Nanobody variants against a bacterial CopG-like ribbon-helix-helix domain-containing protein

Target, the CopG-like ribbon-helix-helix domain-containing protein: MTAKITLNLPDEVYHQAELLAQQCHRSVSEILVETLENFLLPTAKPVSALSDSELIAQTQLRLQPVQEQRLSELLDRQQSGTIISVEREELQALIHIYEARLLRQAQALNEAVRRGLLEPLKG

Starting nanobody binder, numbered sequentially rather than by an antibody scheme: EVQLVESGGGLVQPGGSLTLSCAASGFTFSRSNMAWYRQAPGKKRELVAFISMRGLKLYMDSVKGRFTISRDNAKNSVYLQMNSLRAEDTAVYYCAAKRIGKPEESWGQGTLVTVSS

Here is the predicted structure of the unmutated complex.
């Protein structure tokens, strides 16, 4: 069962989603849905249920470079006291997504090593 | 240069406690996410504990309730308090940092923890 809604996106938000969609060979809509799912839902399915190829892909999850740059910029503004309320909301959303991606990546790495798909790190 | 230096490993009896420390330098520590991994000889490395830059903590099931991760941004350090240690906790423990904008984690050289009677 799915719901249909229409959104007006700020140009910067649409541009970022478009860059990600192009990099991933996905539609903008798919990127937006995935982003909302990661933000609103507490966890993806267990990593134990992923195929080996899906698992390897999730060990490489990261925020897109432009999103990481924006996150860093917003953190700078928060630290300097120049952040405004709309930017604070953006920062909280980006941090949530960033931390969820890191958590998922860490879980995927541990499972991939358990399956023998990745070697322990050198050093 | 990014450096992570683990310390605090050693020999401890089952049921004992140990505190690991990881001193970090060469990057903005407060914007990093920190983790402890461990690897026993001949075994797979596993994530032990994770702490985000904002203090969100995750523990793998095998150590939950016994281990506590913490960070002190003023000292650029992350800690792992290990209580109720078991023989299966014997491993080299590694500190790792995931930094915003960097694709690869930074790793320390490890500190050995041996739990033996």
């Amino acid at each position: 069962m799915t719901a249909k809604i229409t959104l007006n996106l700020p140009d910067e938000v649409y541009h970022q989603a478009e860059l990600l969609a192009q990099q991933c060979h996905r539609s903008v809509s798919e990127i937006l849905v995935e982003t909302l799912e990661n933000f609103l839902l507490p966890t993806a399915k267990p990593v134990s249920a992923l195929s080996d190829s899906e698992l390897i892909a999730q060990t490489q999850l990261r925020l897109q470079p432009v999103q990481e740059q924006r996150l860093s910029e917003l953190l700078d503004r928060q630290q300097s006291g120049t952040i405004i309320s709309v930017e604070r909301e953006e920062l909280q959303a980006l941090i949530h997504i960033y931390e969820a991606r890191l958590l998922r990546q860490a879980q995927a790495l541990n499972e991939a090593v358990r399956r023998g798909l990745l070697e322990p790190l050198k050093g | 240069e990014v450096q992570l230096v683990e310390s605090g490993g050693g020999l401890v009896q089952p049921g004992g406690s140990l505190t690991l420390s990881c001193a970090a330098s060469g990057f903005t520590f407060s914007r990093s996410n920190m983790a402890w991994y461990r690897q026993a000889p001949g075994k797979k490395r596993e994530l032990v504990a994770f702490i985000s830059m904002r203090g969100l903590k995750l523990y793998m099931d095998s150590v939950k309730g016994r281990f506590t991760i913490s960070r002190d941004n003023a000292k650029n350090s992350v800690y792992l308090q290990m209580n109720s240690l078991r023989a299966e906790d014997t491993a080299v423990y590694y500190c790792a940092a995931k930094r915003i904008g960097k694709p690869e984690e930074s790793w320390g050289q490890g500190t050995l923890v041996t739990v033996s009677s």

Every structure, and every gain, loss or lack of change described here, was computed rather than measured.

Mutant 1, Lys102Tyr in the binder's CDR3, ranked about the same as the start. The lysine had hydrogen-bonded through its backbone to target Arg62, whereas the tyrosine only grazed target Glu68. Neither the lysine side chain nor that bond seemed essential. Lys102 was kept.

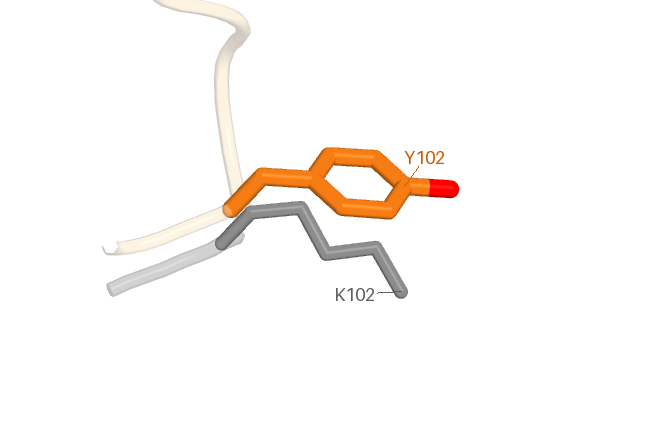
Lys102Tyr, with the old side chain gray and the new one orange; target residues are blue in close-ups, but none is near enough to appear here. The close-ups each come from a single predicted structure, whose polar contacts are dashed; the text counts only contacts that most of the models share.

Mutant 2, Arg31Tyr in CDR1, was predicted to weaken binding. The arginine had lain against target Leu75, formed a salt bridge with Asp76 and hydrogen-bonded to Gln79. The tyrosine could not be placed reliably, but losing the positive charge opposite the aspartate was a plausible cost.

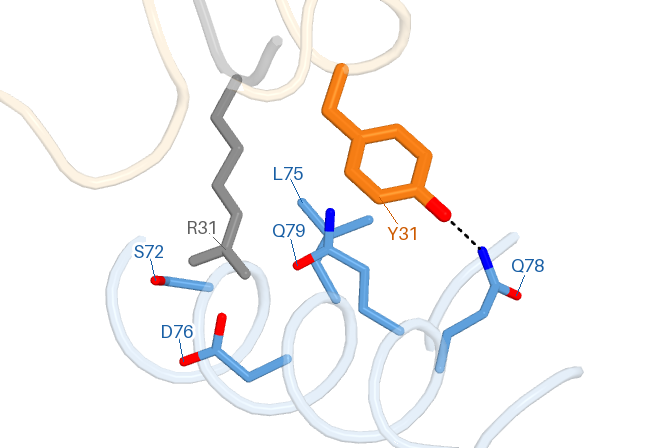
Arg31Tyr with target Leu75, Asp76 and Gln79.

Mutant 3, Ser52Arg in CDR2, ranked far worse. The small serine had sat against target Glu99 and hydrogen-bonded to it. The model gave no dependable arrangement for the arginine. Although its charge complements glutamate, it was probably too large for this spot.

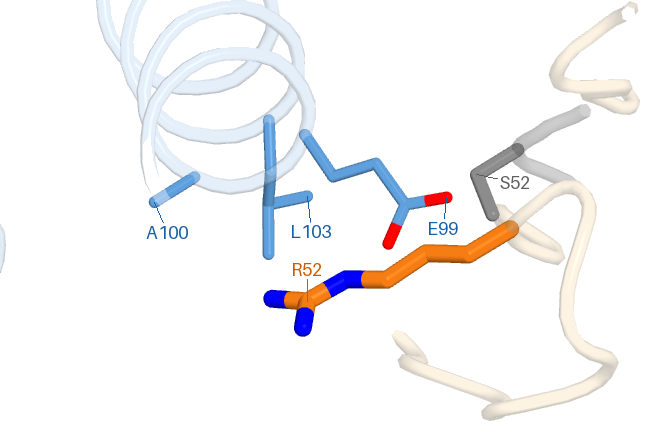
Ser52Arg beside target Glu99, Ala100 and Leu103.

Mutant 4, Met53Ala in CDR2, was expected to be a much weaker binder. Methionine had rested on target Ile95 and Tyr98. The alanine's position was uncertain, but a methyl group would be unlikely to cover the same hydrophobic surface.

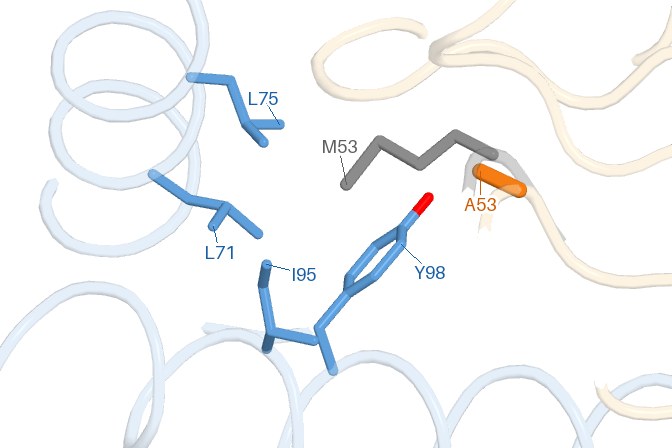
Met53Ala with target Leu71, Leu75, Ile95 and Tyr98.

Mutant 5, Ile100Tyr in CDR3, ranked far below the start. Isoleucine had fitted against target Leu71 and Tyr98. No trustworthy geometry emerged for the replacement, so a poor fit of the larger, more polar ring remained only an inference.

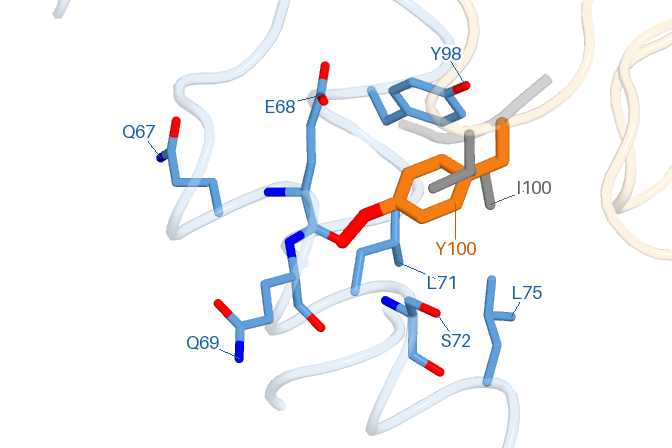
Ile100Tyr among target residues including Glu68, Leu71 and Tyr98.

Mutant 6, Leu58Ile in CDR2, ranked worse, leaving the start as the best design so far. Both isomers touched target Leu103, so the contacts did not explain the difference. Branching next to the backbone may have suited the position less well.

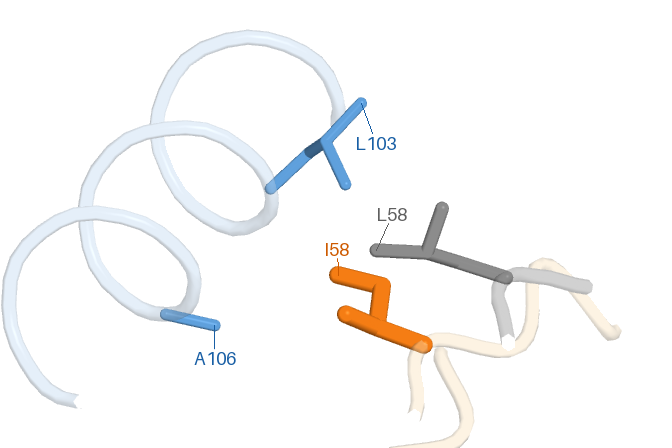
Leu58Ile near target Leu103 and Ala106.

Mutant 7, Leu56Arg in CDR2, was predicted to strengthen binding. Leucine had only brushed target Glu99, while arginine lay against target Leu103. Elsewhere, binder Arg99 gained a backbone hydrogen bond to target Arg62. The longer side chain probably helped by reaching hydrophobic surface with its aliphatic stem. Arg56 was carried forward.

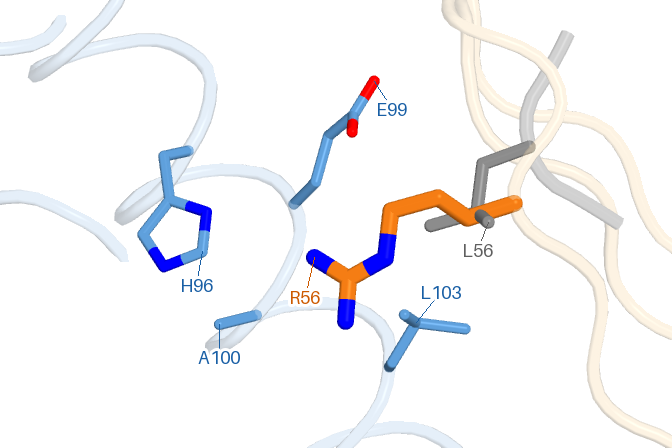
Leu56Arg with target His96, Glu99, Ala100 and Leu103.

Mutant 8, Arg54Ser in CDR2, ranked about level with the best design so far, now mutant 7. Arginine had hydrogen-bonded to target Gln92, touched Ile95 and held Glu99 through packing, a salt bridge and a backbone hydrogen bond. Serine kept the backbone bond and added its own hydrogen bond to Glu99, while binder Arg99 and Lys102 lost their backbone bonds to target Arg62. The hydroxyl may have offset the losses. Arg54 stayed.

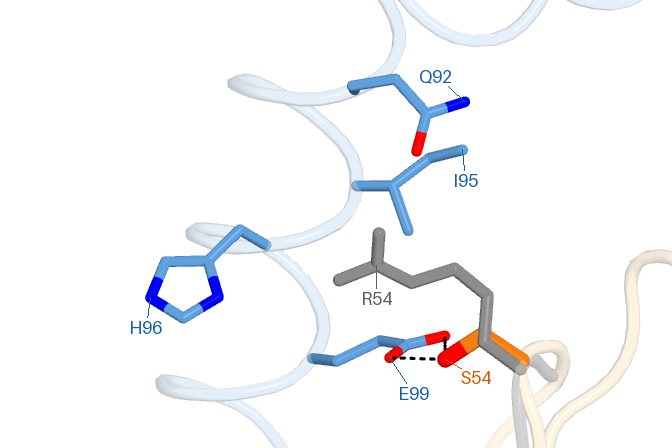
Arg54Ser with target Gln92, Ile95, His96 and Glu99.

Mutant 9, Ser52Thr, ranked better and became the best design so far. Threonine preserved serine's hydrogen bond and packing with target Glu99 and also reached target Leu103. In the framework, binder Trp107 gained a hydrogen bond to the backbone of target Lys122, and binder Lys44 lost contact with target Val113. The site apparently had room for an extra methyl group, though not for arginine.

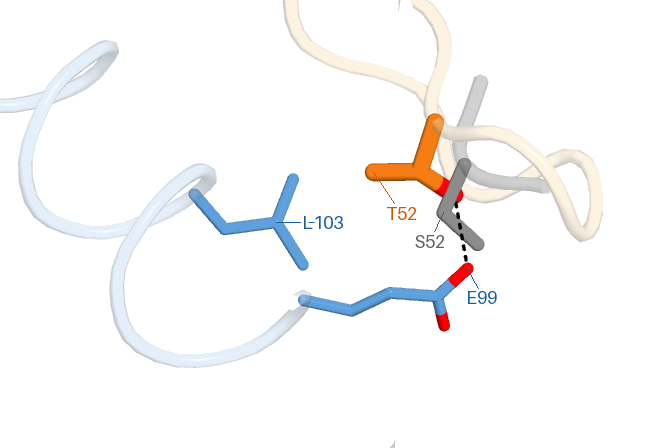
Ser52Thr beside target Glu99 and Leu103.

Mutant 10, Leu58Asn/Pro103Arg in CDR2 and CDR3, was expected to be a stronger binder. Leu58 had by now been resting on target Ala106 and Gln107; asparagine kept the Ala106 contact and hydrogen-bonded to target Asn110. Binder Pro103 had skimmed target Arg62, and arginine likewise only skimmed Arg62 and Pro65. Binder Trp107 lost its bond to target Lys122. The asparagine's bond offered a plausible explanation, but neither replacement was tested alone. Both were carried forward.

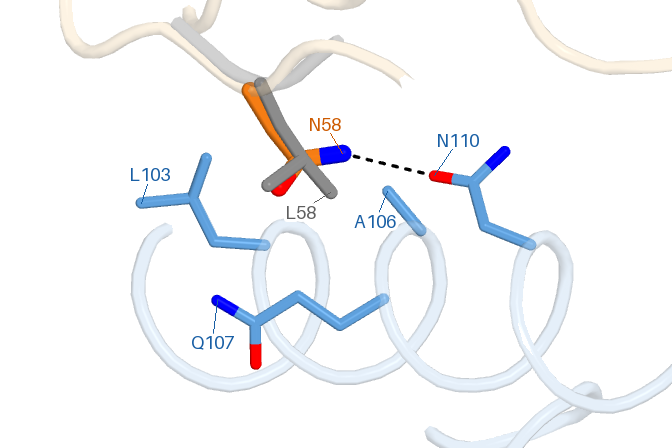
Leu58Asn with target Leu103, Ala106, Gln107 and Asn110.

Mutant 11, Asn58Val, ranked worse than mutant 10. Valine touched target Leu103 instead of Ala106 and could not make the hydrogen bond to Asn110. Other contacts shifted both ways: binder Leu47 gained packing on target Asn110, for example, while binder Lys44 and Arg45 left target Leu118 and Leu121. The result suggested that the amide was useful and, as with isoleucine, that a beta-branched residue fitted less well.

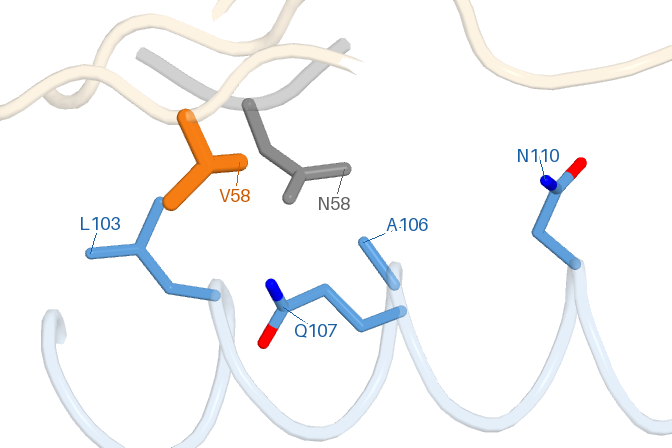
Asn58Val with target Leu103, Ala106, Gln107 and Asn110.

Mutant 12, Phe50Leu/Thr52Ser in CDR2, was predicted to weaken binding. Phenylalanine had spanned target Leu102, Leu103 and Ala106, whereas leucine reached only Leu102. Serine still held target Glu99 but lost Leu103, and some CDR3 contacts also disappeared. Thinner coverage of the target helix was a likely cause, though the cost could not be divided between the replacements.

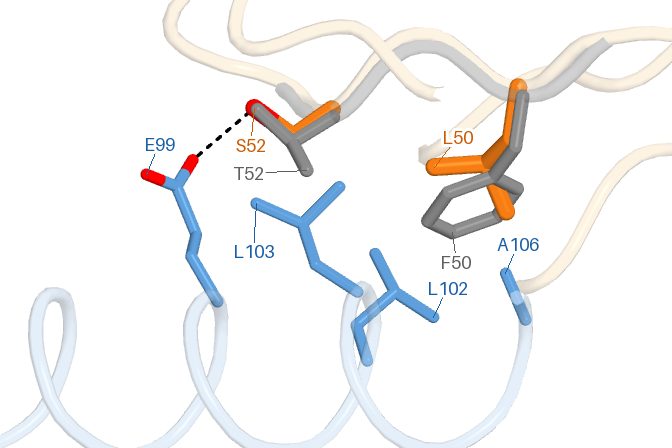
Phe50Leu/Thr52Ser with target Glu99, Leu102, Leu103 and Ala106.

Mutant 13, Asn33Val in CDR1, ranked far worse. Asparagine had hydrogen-bonded to target Tyr98 while touching Leu102, and valine retained only the Leu102 contact. Packing was redistributed elsewhere, with binder Thr52 leaving target Leu103. Since asparagine and valine are similar in size, the missing polar group was the likelier problem.

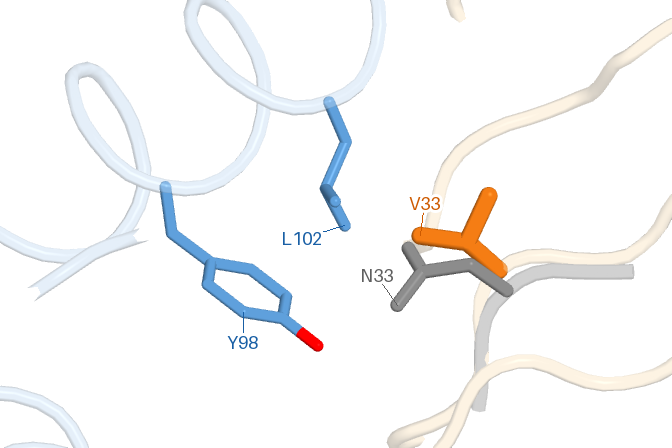
Asn33Val beside target Tyr98 and Leu102.

Mutant 14, Arg54Asp, was predicted to weaken binding greatly. Aspartate gave up the arginine's hydrogen bonds to target Gln92 and Glu99 and its contact with Ile95, and put a negative charge next to Glu99. Binder Asn58 also lost its hold on target Ala106 and Asn110. Because serine had been tolerated, repulsion seemed a better explanation than the absence of arginine.

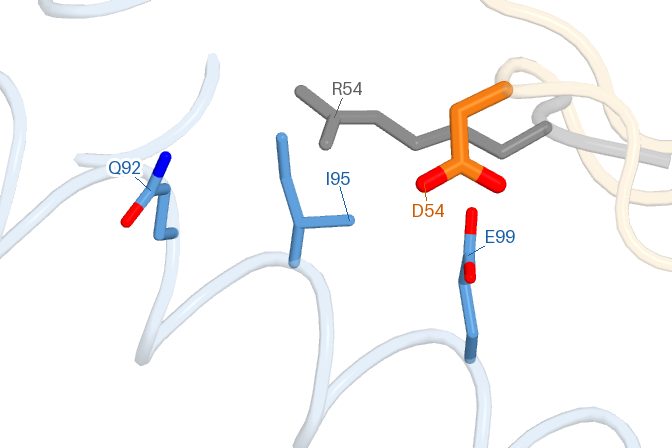
Arg54Asp with target Gln92, Ile95 and Glu99.

Mutant 15, Arg54Thr, left predicted binding essentially unchanged. Threonine no longer reached target Gln92 or Ile95, but it lay against Glu99 and hydrogen-bonded to it through both side chain and backbone. Binder Met53 picked up contact with target Ile95. A small hydroxyl-bearing residue again appeared sufficient, but with no advantage shown, Arg54 was retained.

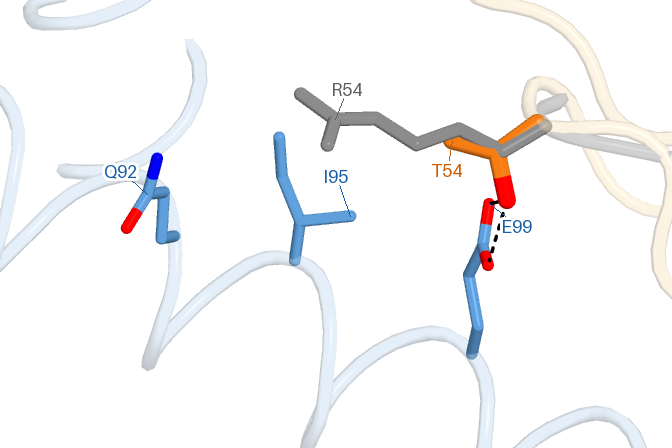
Arg54Thr with target Gln92, Ile95 and Glu99.

Mutant 16, Asn33Trp, was expected to be a far weaker binder. Like valine, tryptophan touched target Leu102 but lacked the hydrogen bond to Tyr98. Binder Phe50 and Thr52 lost contact with target Ala106 and Leu103, respectively. Extra bulk apparently could not substitute for the bond and may have disturbed the neighbors.

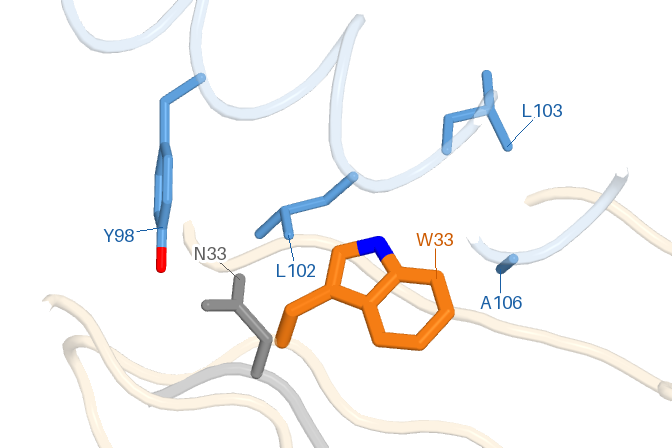
Asn33Trp with target Tyr98, Leu102, Leu103 and Ala106.

Mutant 17, Arg56Leu/Asn58Val, ranked below the best design so far. Leucine touched target Leu103 as the arginine had, while valine traded the asparagine's contacts with target Ala106 and Asn110 for packing on Leu103 and Gln107. Asn58Val had already ranked worse alone, so the pair revealed little about position 56.

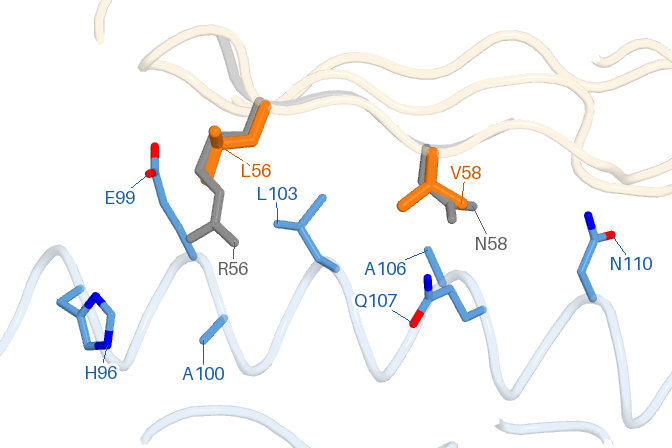
Arg56Leu/Asn58Val among target residues including Leu103, Ala106, Gln107 and Asn110.

Mutant 18, Asn58Val/Ile100Leu, ranked far worse. Valine again lost the bond to target Asn110. Leucine kept isoleucine's contacts with target Glu68, Leu71 and Tyr98, adding Ser72 and a backbone hydrogen bond to Tyr98. However, the flanking binder residues Arg99 and Gly101 lost their backbone bonds to target Arg62 and Glu68. The drop exceeded that of Asn58Val alone, suggesting that leucine added a cost in this background, perhaps by shifting CDR3.

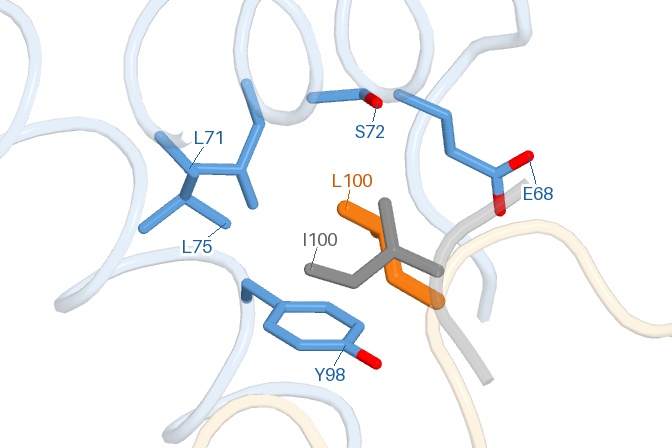
Ile100Leu with target Glu68, Leu71, Ser72, Leu75 and Tyr98.

Mutant 19, Phe50Trp, was predicted to weaken binding sharply. Tryptophan kept phenylalanine's contacts with target Leu102 and Ala106 but lost Leu103. Binder Asn58 came off target Ala106, framework packing on target Leu118 and Leu121 disappeared, and binder Lys98 and Arg103 approached the like-charged target Arg62. The larger ring may have changed how the whole nanobody sat.

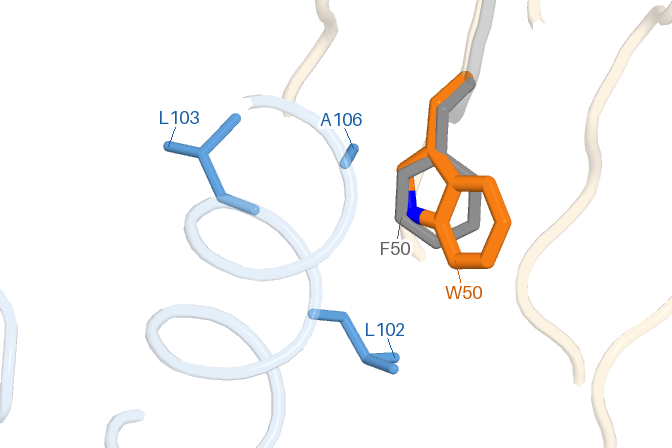
Phe50Trp beside target Leu102, Leu103 and Ala106.

The best design overall was mutant 10, which carried Ser52Thr/Leu56Arg/Leu58Asn/Pro103Arg. It ranked far better than the start, and its interface was predicted with confidence.

Final nanobody: EVQLVESGGGLVQPGGSLTLSCAASGFTFSRSNMAWYRQAPGKKRELVAFITMRGRKNYMDSVKGRFTISRDNAKNSVYLQMNSLRAEDTAVYYCAAKRIGKREESWGQGTLVTVSS

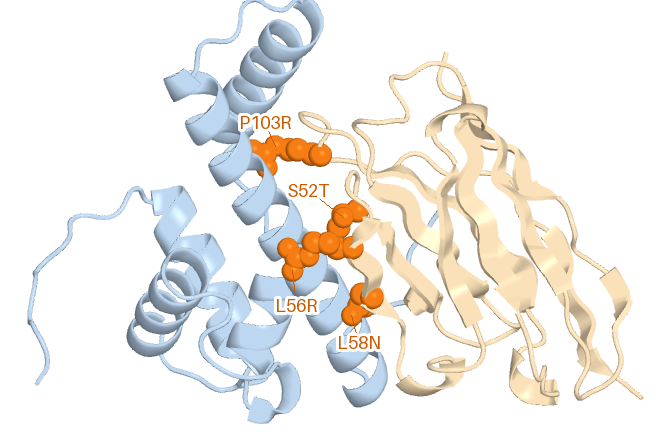
The whole final complex, with the target pale blue, the binder pale orange and the side chains that differ from the start as orange spheres.

Taken together, the predictions favored a binder that covered the target's hydrophobic helical patch at Leu102, Leu103 and Ala106 and hydrogen-bonded to the residues around it. On the binder, that meant phenylalanine at 50 across the patch, threonine at 52 linking target Glu99 and Leu103, and arginine at 56 reaching Leu103. Asparagines were favored at 33 and 58, bonded to target Tyr98 and Asn110. Toward target Leu71, Leu75 and Tyr98, the preferred side chains were methionine at 53 and isoleucine at 100, with arginine at 31 paired with target Asp76.

Binder position 54 accepted arginine, serine or threonine as a partner for target Glu99, and 102 tolerated tyrosine, while the value of Arg103 remained unresolved. The predictions most strongly disfavored a negative charge at 54, hydrophobic replacements at 33, truncation at 53 and the bulkier residues tried at 50, 52 and 100. Tyrosine at 31 and beta-branched hydrophobic residues at 58 were also disfavored, though less severely.